User: The target is a nuclear transport factor 2 family protein from Alphaproteobacteria.

Target sequence: MRAEEYEARLRDAMLRGAVTELDELLSDDLIFTNQDGMRLSKSDDLAAHASGMLKIHTLDNCGAPEFRHLADATVVRIETEVTGSFDGQPFSGFFAYTRIWHREDERWKIIAGHCSPVTSGR

Starting nanobody, numbered sequentially along the chain: QVKLEESGGGLVQAGGSLRLSCAASGSVGYISLMGWFRQAPGKEREFVADINRQSGSTYYADSVKGRFTIYRDNYKNTVYLQMNSLKPEDTAVYYCNARIVFYNVDYWGQGTQVTVSS

The predicted pose of the binder on its target:
């Protein structure tokens, strides 16, 4: 199973702001809906990391991720506790994600995601 | 960094109207929601209204529905709160808020006083 491995690569890339690795893990056709219902592009995400405006300091799983494996896709549901800063302003919180990894040849890329805040985990 | 500058507060008699403005500057491309909160003396800060920068969808606290209207000018990165049929209980400091597209990052204005006399 490669889904846990890809999720670990994503987590590490986010913690390091590793734009090249994030570019490899995200599909150019990414559909992402943020916690406020706004659609974000891959380029918006990469630019935030590349500029140093978005910095992730900690990103910890809250319990075990859930996986649903299909032939060429894996659905992941995960809850995380995050700390970081945006443009120097610190933040922290709990967030639930649903992500879809899609297999393209010998690589897996995130093609869709959704983020919701988790208020009860405070 | 996002900076928020409120204006339009003041003193008005009950039944009157005011329009608040909040201009955003700086990293405005990262804003997902803009809106208003208020805090009356001795009370907690409470949500009033917000608007989604991308969709234009609005949401209102029950206490202001039908009386207040939030709207935006995305070219000016400004949101407005039209407050009609004002009541003494609307008296508060009104704070502009911007929520960033990532996580739960918020920026706040300095606040503008609204006083509704009976």
């Amino acid at each position: 199973m490669r889904a846990e491995e890809y999720e670990a690569r994503l987590r590490d890339a986010m913690l390091r702001g590793a734009v090249t690795e994030l570019d490899e893990l995200l599909s150019d056709d990414l559909i992402f809906t943020n916690q406020d219902g706004m659609r974000l592009s891959k380029s918006d995400d990469l630019a935030a990391h590349a500029s140093g405006m978005l910095k992730i300091h900690t990103l910890d799983n809250c319990g075990a991720p859930e996986f649903r494996h299909l032939a060429d896709a894996t659905v992941v549901r995960i809850e995380t506790e995050v700390t970081g800063s945006f443009d120097g302003q610190p933040f922290s919180g709990f967030f639930a994600y649903t992500r879809i990894w899609h297999r393209e040849d010998e690589r897996w890329k995130i093609i869709a995601g959704h983020c919701s805040p988790v208020t009860s985990g405070r | 960094q996002v900076k928020l500058e409120e204006s339009g507060g003041g003193l008005v008699q009950a039944g009157g109207s005011l329009r608040l403005s909040c201009a955003a500057s700086g990293s405005v491309g990262y804003i997902s929601l803009m809106g208003w909160f208020r805090q009356a003396p001795g009370k907690e800060r409470e949500f009033v209204a917000d608007i989604n920068r991308q969709s234009g969808s609005t949401y209102y606290a029950d206490s202001v529905k039908g009386r207040f209207t939030i709207y935006r000018d995305n070219y000016k990165n400004t949101v407005y709160l039209q407050m009609n049929s004002l009541k003494p209980e609307d008296t508060a400091v009104y704070y502009c808020n911007a929520r960033i597209v990532f996580y739960n990052v918020d920026y706040w204005g300095q606040g503008t006083q609204v006083t509704v006399s009976s």

Model: All structures and binding effects here are model predictions, so experiments might show something different.

User: In what direction, if any, would mutating the binder's Asp106 to Gln, in CDR3, move binding?

Model: Upward, by prediction, so Gln106 enters the baseline. Asp106 has a backbone hydrogen bond to target Gln89, while Gln106 makes no lasting contact. The contacts don't explain the gain, though shedding a negative charge may suit a site with several aspartates.

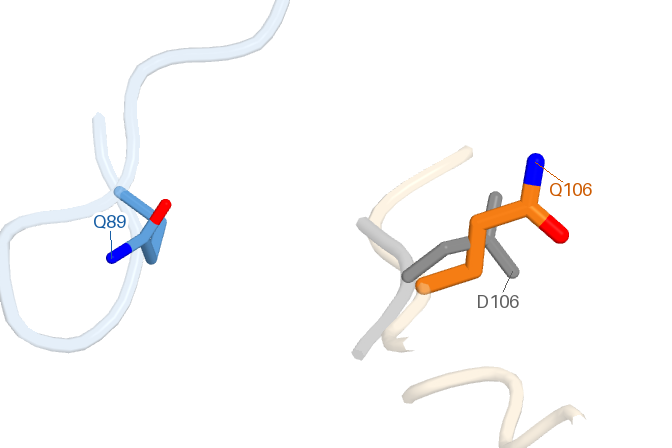
Asp106 to Gln beside target Gln89, with the old side chain gray, the new one orange and target residues blue. Here and below, any dashes link polar atoms that lie close in one sampled model; some don't hold up in repeat predictions, and the text doesn't count them.

User: If Ile100 to Phe in CDR3 were the only difference from the baseline, would binding remain the same?

Model: No, it is predicted to fall sharply, so Ile100 stays. Both residues lie against target Phe86 and hydrogen-bond through their backbone to target Gln35, leaving the drop unexplained.

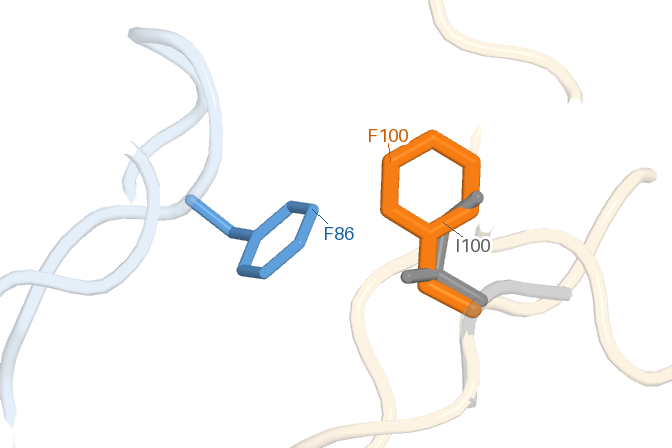
Ile100 to Phe beside target Phe86.

User: Do Phe102 to His, Val105 to Leu and Tyr107 to Lys, all in CDR3, improve binding together?

Model: No, predicted binding is much worse, and the baseline stands. Phe102 sits among target Leu40, Ala48, Leu54 and Phe86, and the more polar histidine loses Leu40. Leu105 keeps target Phe86 and Phe91 and adds Gln89, to which Lys107 now hydrogen-bonds. Binder Tyr103 and Asn104 lose hydrogen bonds too. No single mutation can be blamed.

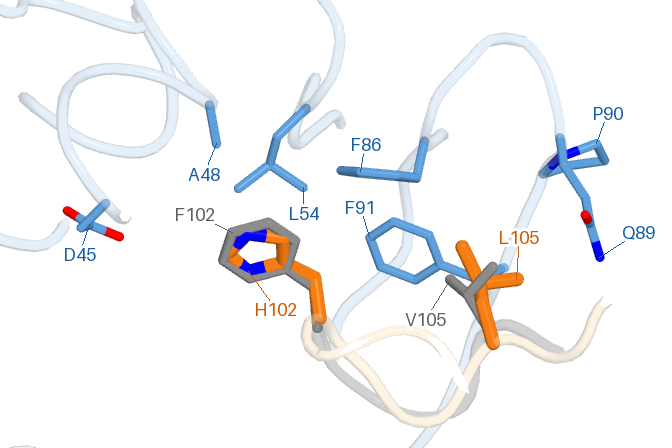
Phe102 to His and Val105 to Leu, with target Ala48, Leu54, Phe86 and Phe91.

User: Is binding diminished with Arg99 to Leu, Tyr103 to Phe and Asn104 to Tyr in CDR3?

Model: Yes, it is predicted to weaken, so none is kept. Leu99 gives up arginine's salt bridge with target Asp36. Tyr103 fills a hydrophobic pocket of target Leu54, Ile56, Val82, Phe91 and Phe95, but the binder shifts and Phe103 meets only Phe86 and Phe91. Tyr104 merely grazes target Gln89, losing asparagine's contacts with Ser92 and Phe95. Any of these losses could contribute.

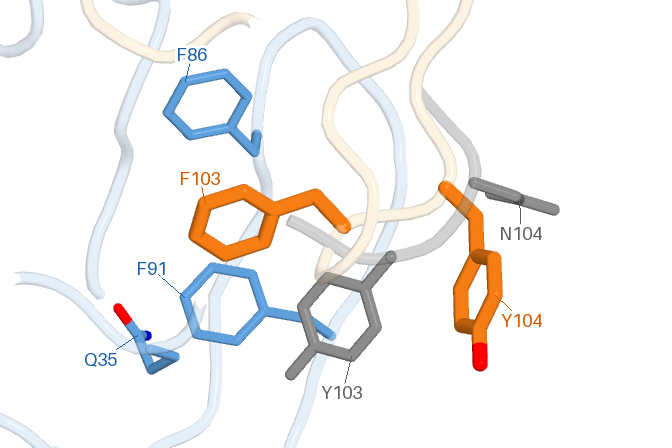
Tyr103 to Phe and Asn104 to Tyr near target Gln35, Phe86 and Phe91, with the old binder laid onto the new pose.

User: Does Tyr107 to Lys alone render the binder less effective?

Model: No, it is predicted to be about equally effective, and the baseline is unchanged. Tyrosine rests against target Gln89, whereas lysine only brushes Phe86, Asp87 and Gln89. The ring's contact seems dispensable.

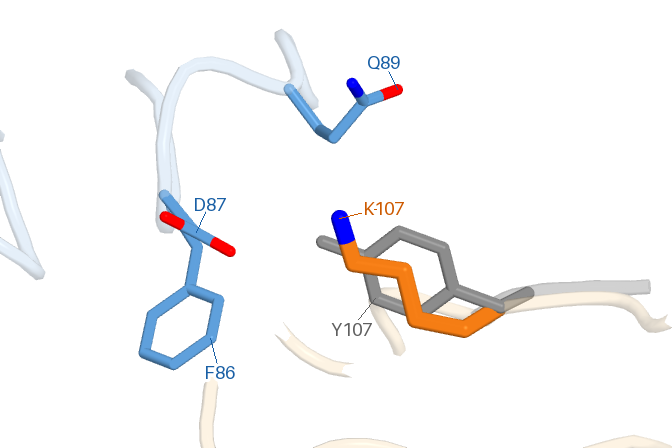
Tyr107 to Lys beside target Phe86, Asp87 and Gln89.

User: Which way would Ile100 to Leu, Phe102 to Arg and Tyr103 to Ser move binding?

Model: Steeply downward in the prediction, so they are dropped. The variant has no reliable placement on the target, so its contacts can't be read. Replacing both aromatic rings with a charged and a small polar side chain plausibly leaves the target's hydrophobic surface without a partner.

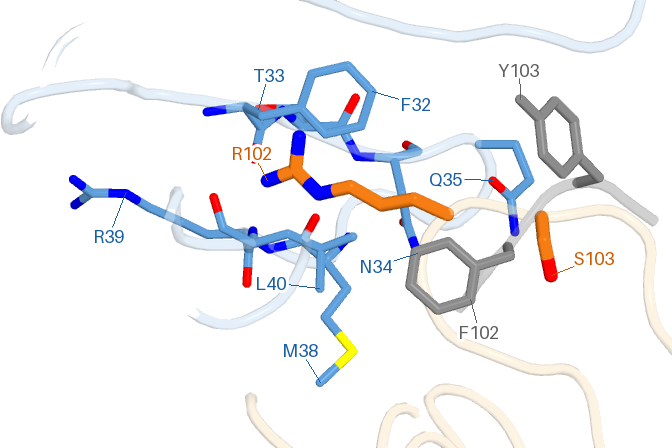
Phe102 to Arg and Tyr103 to Ser, laid onto the earlier design's pose near target Phe32, Asn34, Gln35 and Leu40.

User: With Phe102 to Trp as the only difference, would binding remain the same?

Model: Yes, roughly, as modelled, and Phe102 stays. Tryptophan keeps target Leu40, Ala48, Leu54 and Phe86 and also reaches Asp45. There appears to be room for a larger ring, but little reward.

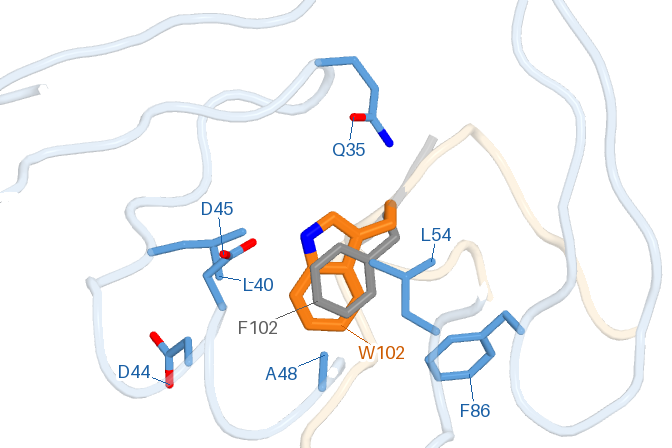
Phe102 to Trp among target Leu40, Asp45, Ala48, Leu54 and Phe86.

User: Does Tyr103 to Arg improve binding?

Model: No, it makes predicted binding far worse and is discarded. Arginine leaves tyrosine's pocket, touching only target Phe86 and Phe91. The binder shifts, and its Ser32 loses a hydrogen bond to target Asp36. Burying a charge in that oily pocket is probably too costly.

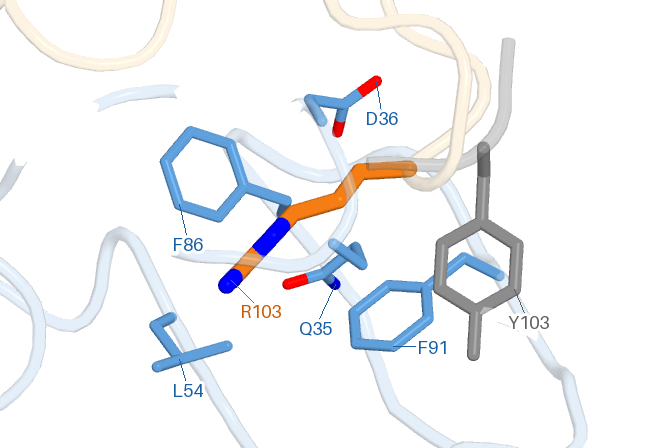
Tyr103 to Arg near target Leu54, Phe86 and Phe91, with the old binder laid onto the new pose.

User: Is binding diminished by combining Ile100 to Phe, Phe102 to Tyr and Tyr107 to Lys?

Model: No, it is predicted to be enhanced, and all three join the baseline. Tyr102 keeps phenylalanine's hydrophobic contacts and adds a hydrogen bond to target Asp45. Lys107 trades target Gln89 for a salt bridge with Asp87. Phe100 lies against target Phe86 and Asp87, without the backbone bond to Gln35.

Alone, Phe100 is strongly unfavorable and Lys107 neutral, so context matters. Tyr102 is untested alone, so the credit belongs to the combination.

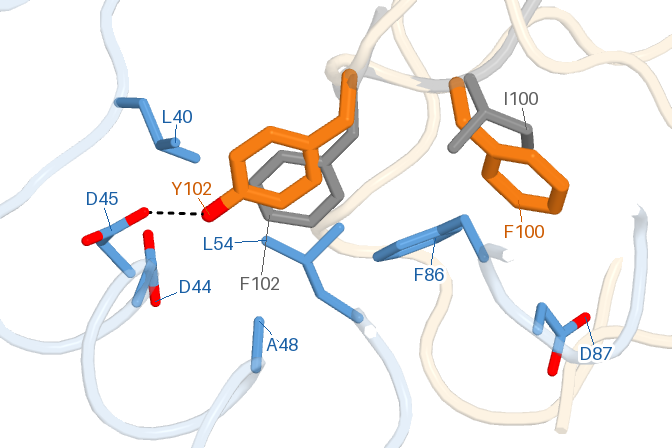
Phe102 to Tyr and Ile100 to Phe, with target Leu40, Asp45, Phe86 and Asp87.

User: Do Leu33 to Tyr in CDR1, Arg53 to Lys in CDR2 and Val105 to Asn render the binder less effective?

Model: Yes, much less effective by prediction, and the baseline holds. Position 33 still touches target Asp36, and position 53 still has no stable contact. Asn105 adds hydrogen bonds to the backbone of target Phe86 and Gln89, but puts a polar group where valine meets the rings of Phe86 and Phe91. That mismatch may hurt, though it isn't isolated here.

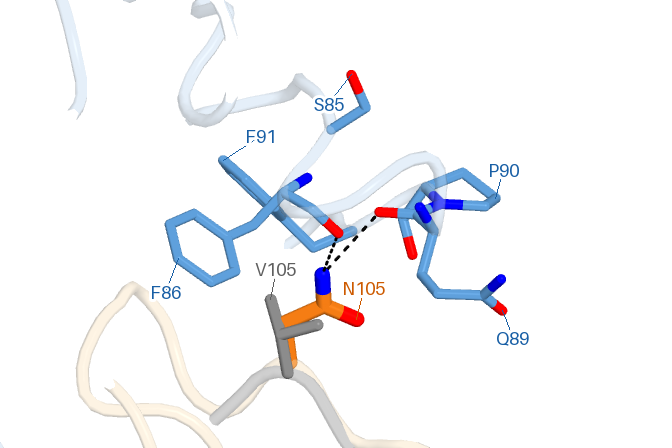
Val105 to Asn beside target Phe86, Gln89 and Phe91.

User: In what direction would Val101 to Pro, Tyr102 to Phe and Lys107 to Tyr, all in CDR3, move binding?

Model: Far downward, as computed, so none is adopted. The reversions at 102 and 107 remove the hydrogen bond to target Asp45 and the salt bridge with Asp87. Pro101 retains valine's contacts with target Asn34 and Leu40 but loses Met38. This round cannot separate their effects.

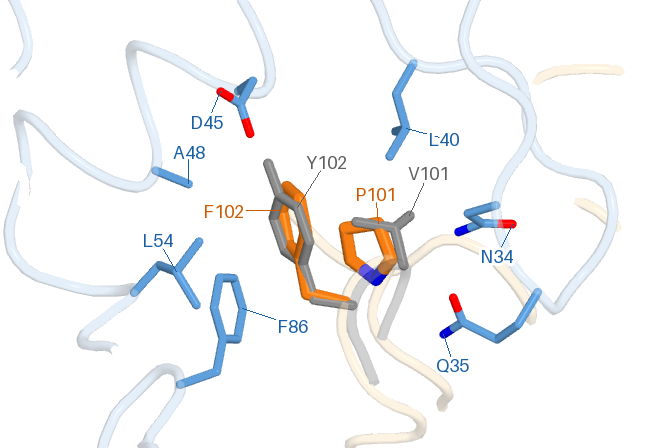
Tyr102 to Phe and Val101 to Pro, with target Asn34, Leu40, Asp45 and Phe86.

User: If Val101 to Pro were the only difference, would binding remain the same?

Model: No, it is expected to decrease greatly, even without the reversions, so Val101 stays. Proline again loses target Met38, and new backbone hydrogen bonds, including its own to target Gln35, don't compensate. Its rigid ring may constrain the loop while covering less hydrophobic surface.

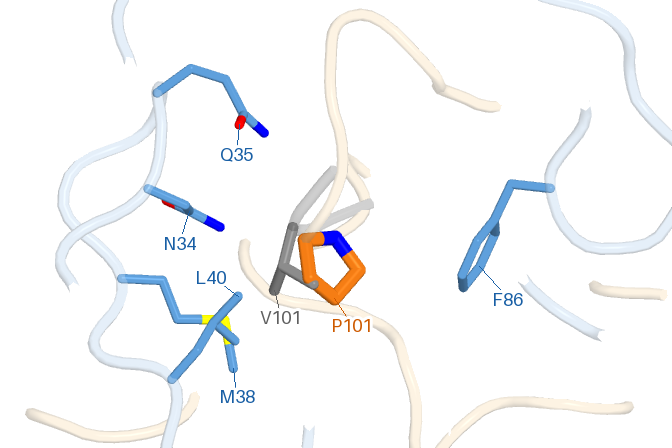
Val101 to Pro beside target Asn34, Gln35, Met38 and Leu40.

User: Does Arg53 to Leu improve binding?

Model: No, it is roughly neutral in the prediction and isn't carried forward. Neither side chain holds a contact with the target, which probably explains why removing the charge matters so little.

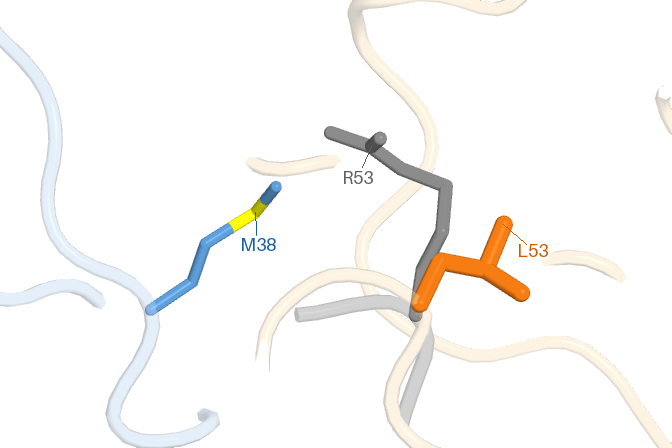
Arg53 to Leu, shown with target Met38.

User: Is binding diminished with Ser32 to Gly and Leu33 to Met in CDR1, plus Tyr103 to Leu?

Model: Yes, severely in the model, and the baseline stays. Ser32's hydrogen bonds to target Asn34 and Asp36 go, as does Leu33's contact with Asp36; both replacements just skim target Met38. Tyr103, which in this baseline also hydrogen-bonds to target Tyr97, gives way to a leucine that reaches only Phe91. Hydrophobicity alone may not suffice in that pocket, although the CDR1 losses could also contribute.

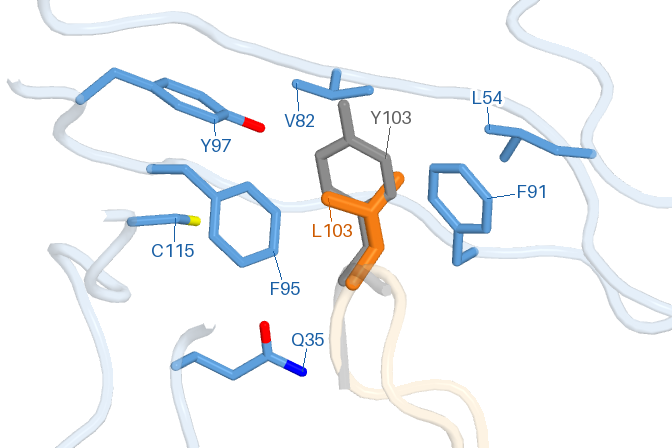
Tyr103 to Leu, with target Leu54, Val82, Phe91, Phe95 and Tyr97.

User: Does Tyr30 to Phe in CDR1 render the binder less effective?

Model: No, it is predicted to be more effective, and Phe30 enters the baseline. Tyrosine hydrogen-bonds to the backbone of target Asp44 and Ala48. Phenylalanine gives up those bonds, keeps contact with target Ala48, Met53 and Phe86, and exchanges Asp44 for Ala47. A plain ring may fit this largely nonpolar patch better than one with a hydroxyl to accommodate.

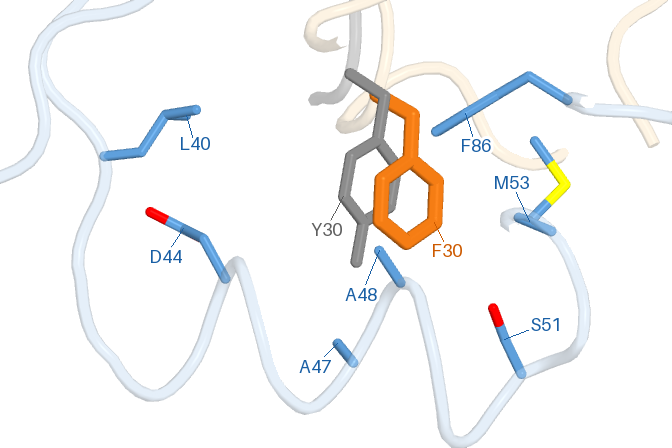
Tyr30 to Phe beside target Asp44, Ala47, Ala48, Met53 and Phe86.

User: Which way would Phe30 to Ile, Arg99 to Gln and Phe100 to Leu move binding?

Model: Sharply downward by prediction, so the baseline is retained. The model cannot place this variant with confidence. The mutations remove both rings lying against target Phe86 and the charge that pairs with target Asp36, but their separate costs are unknown.

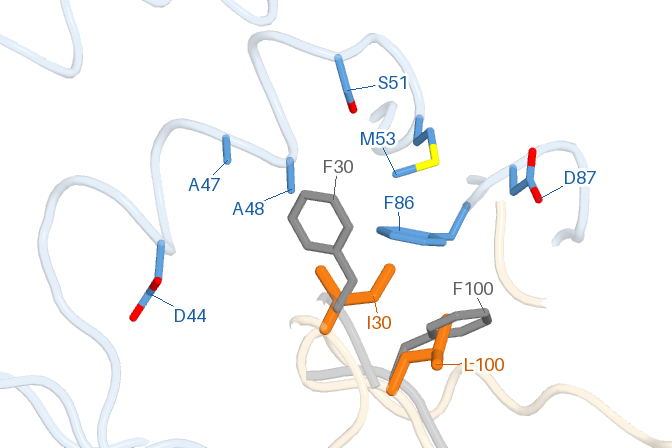
Phe30 to Ile and Phe100 to Leu, with target Ala48, Met53, Phe86 and Asp87.

User: With only Ser32 to Gly, would binding remain the same?

Model: No, it is predicted to decrease, so Ser32 stays. Lacking a hydroxyl, glycine loses the hydrogen bonds to target Asn34 and Asp36 and only grazes Met38. Binder Asn52 also loses its bond to the backbone of Asp36, suggesting that serine supports a small polar network.

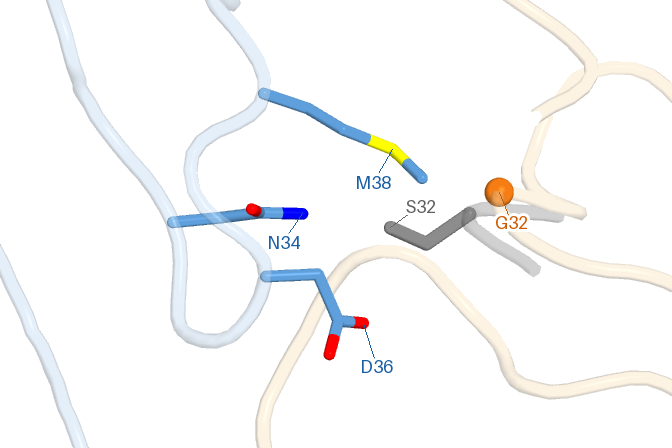
Ser32 to Gly beside target Asn34, Asp36 and Met38.

User: Does Val105 to Trp improve binding?

Model: No, predicted binding is far worse, and Val105 stays. Tryptophan keeps target Phe86, Gln89 and Phe91 and adds a hydrogen bond to Phe86's backbone. However, binder Phe30 loses target Met53, and binder Phe100 loses target Asp87. The bulky ring may disturb the surrounding fit.

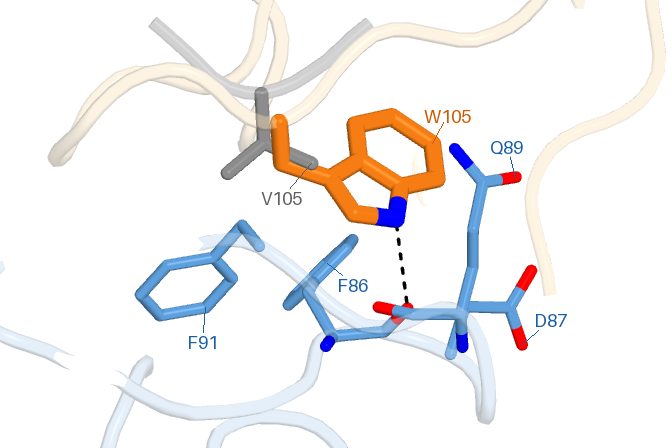
Val105 to Trp beside target Phe86, Asp87, Gln89 and Phe91.

User: Which design is best overall?

Model: The one carrying Tyr30 to Phe, Ile100 to Phe, Phe102 to Tyr, Asp106 to Gln and Tyr107 to Lys. It has a confidently modelled interface and is predicted to bind far better than the start.

Its sequence: QVKLEESGGGLVQAGGSLRLSCAASGSVGFISLMGWFRQAPGKEREFVADINRQSGSTYYADSVKGRFTIYRDNYKNTVYLQMNSLKPEDTAVYYCNARFVYYNVQKWGQGTQVTVSS

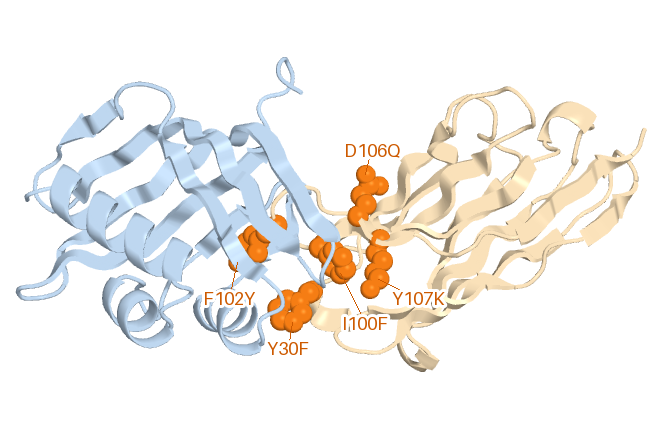
The whole final complex, with the target pale blue, the binder pale orange and side chains that differ from the start as orange spheres.

User: What does this target want from a binder?

Model: The predictions favor a hydrophobic interface carried mainly by CDR3. Binder Tyr103 fills the pocket of target Leu54, Ile56, Val82, Phe91 and Phe95, and every variant replacing it fares worse. Position 102 suits an aromatic ring against target Leu40, Ala48 and Phe86, with tyrosine also bonding to Asp45. Position 30 prefers phenylalanine to tyrosine beside target Met53, and compact valines suit 101 and 105. Phe100 is favored only in the company of Tyr102 and Lys107.

Around this core, the predictions favor polar partners for the target's aspartates: Ser32 and Arg99 for Asp36, and Lys107 for Asp87. They also prefer glutamine to aspartate at 106, while position 53 tolerates leucine.

They disfavor a charge at 103, proline at 101, tryptophan at 105, glycine at 32, and combinations that strip away the aromatic rings. An added hydrogen bond is no guarantee of better predicted binding if the hydrophobic fit suffers.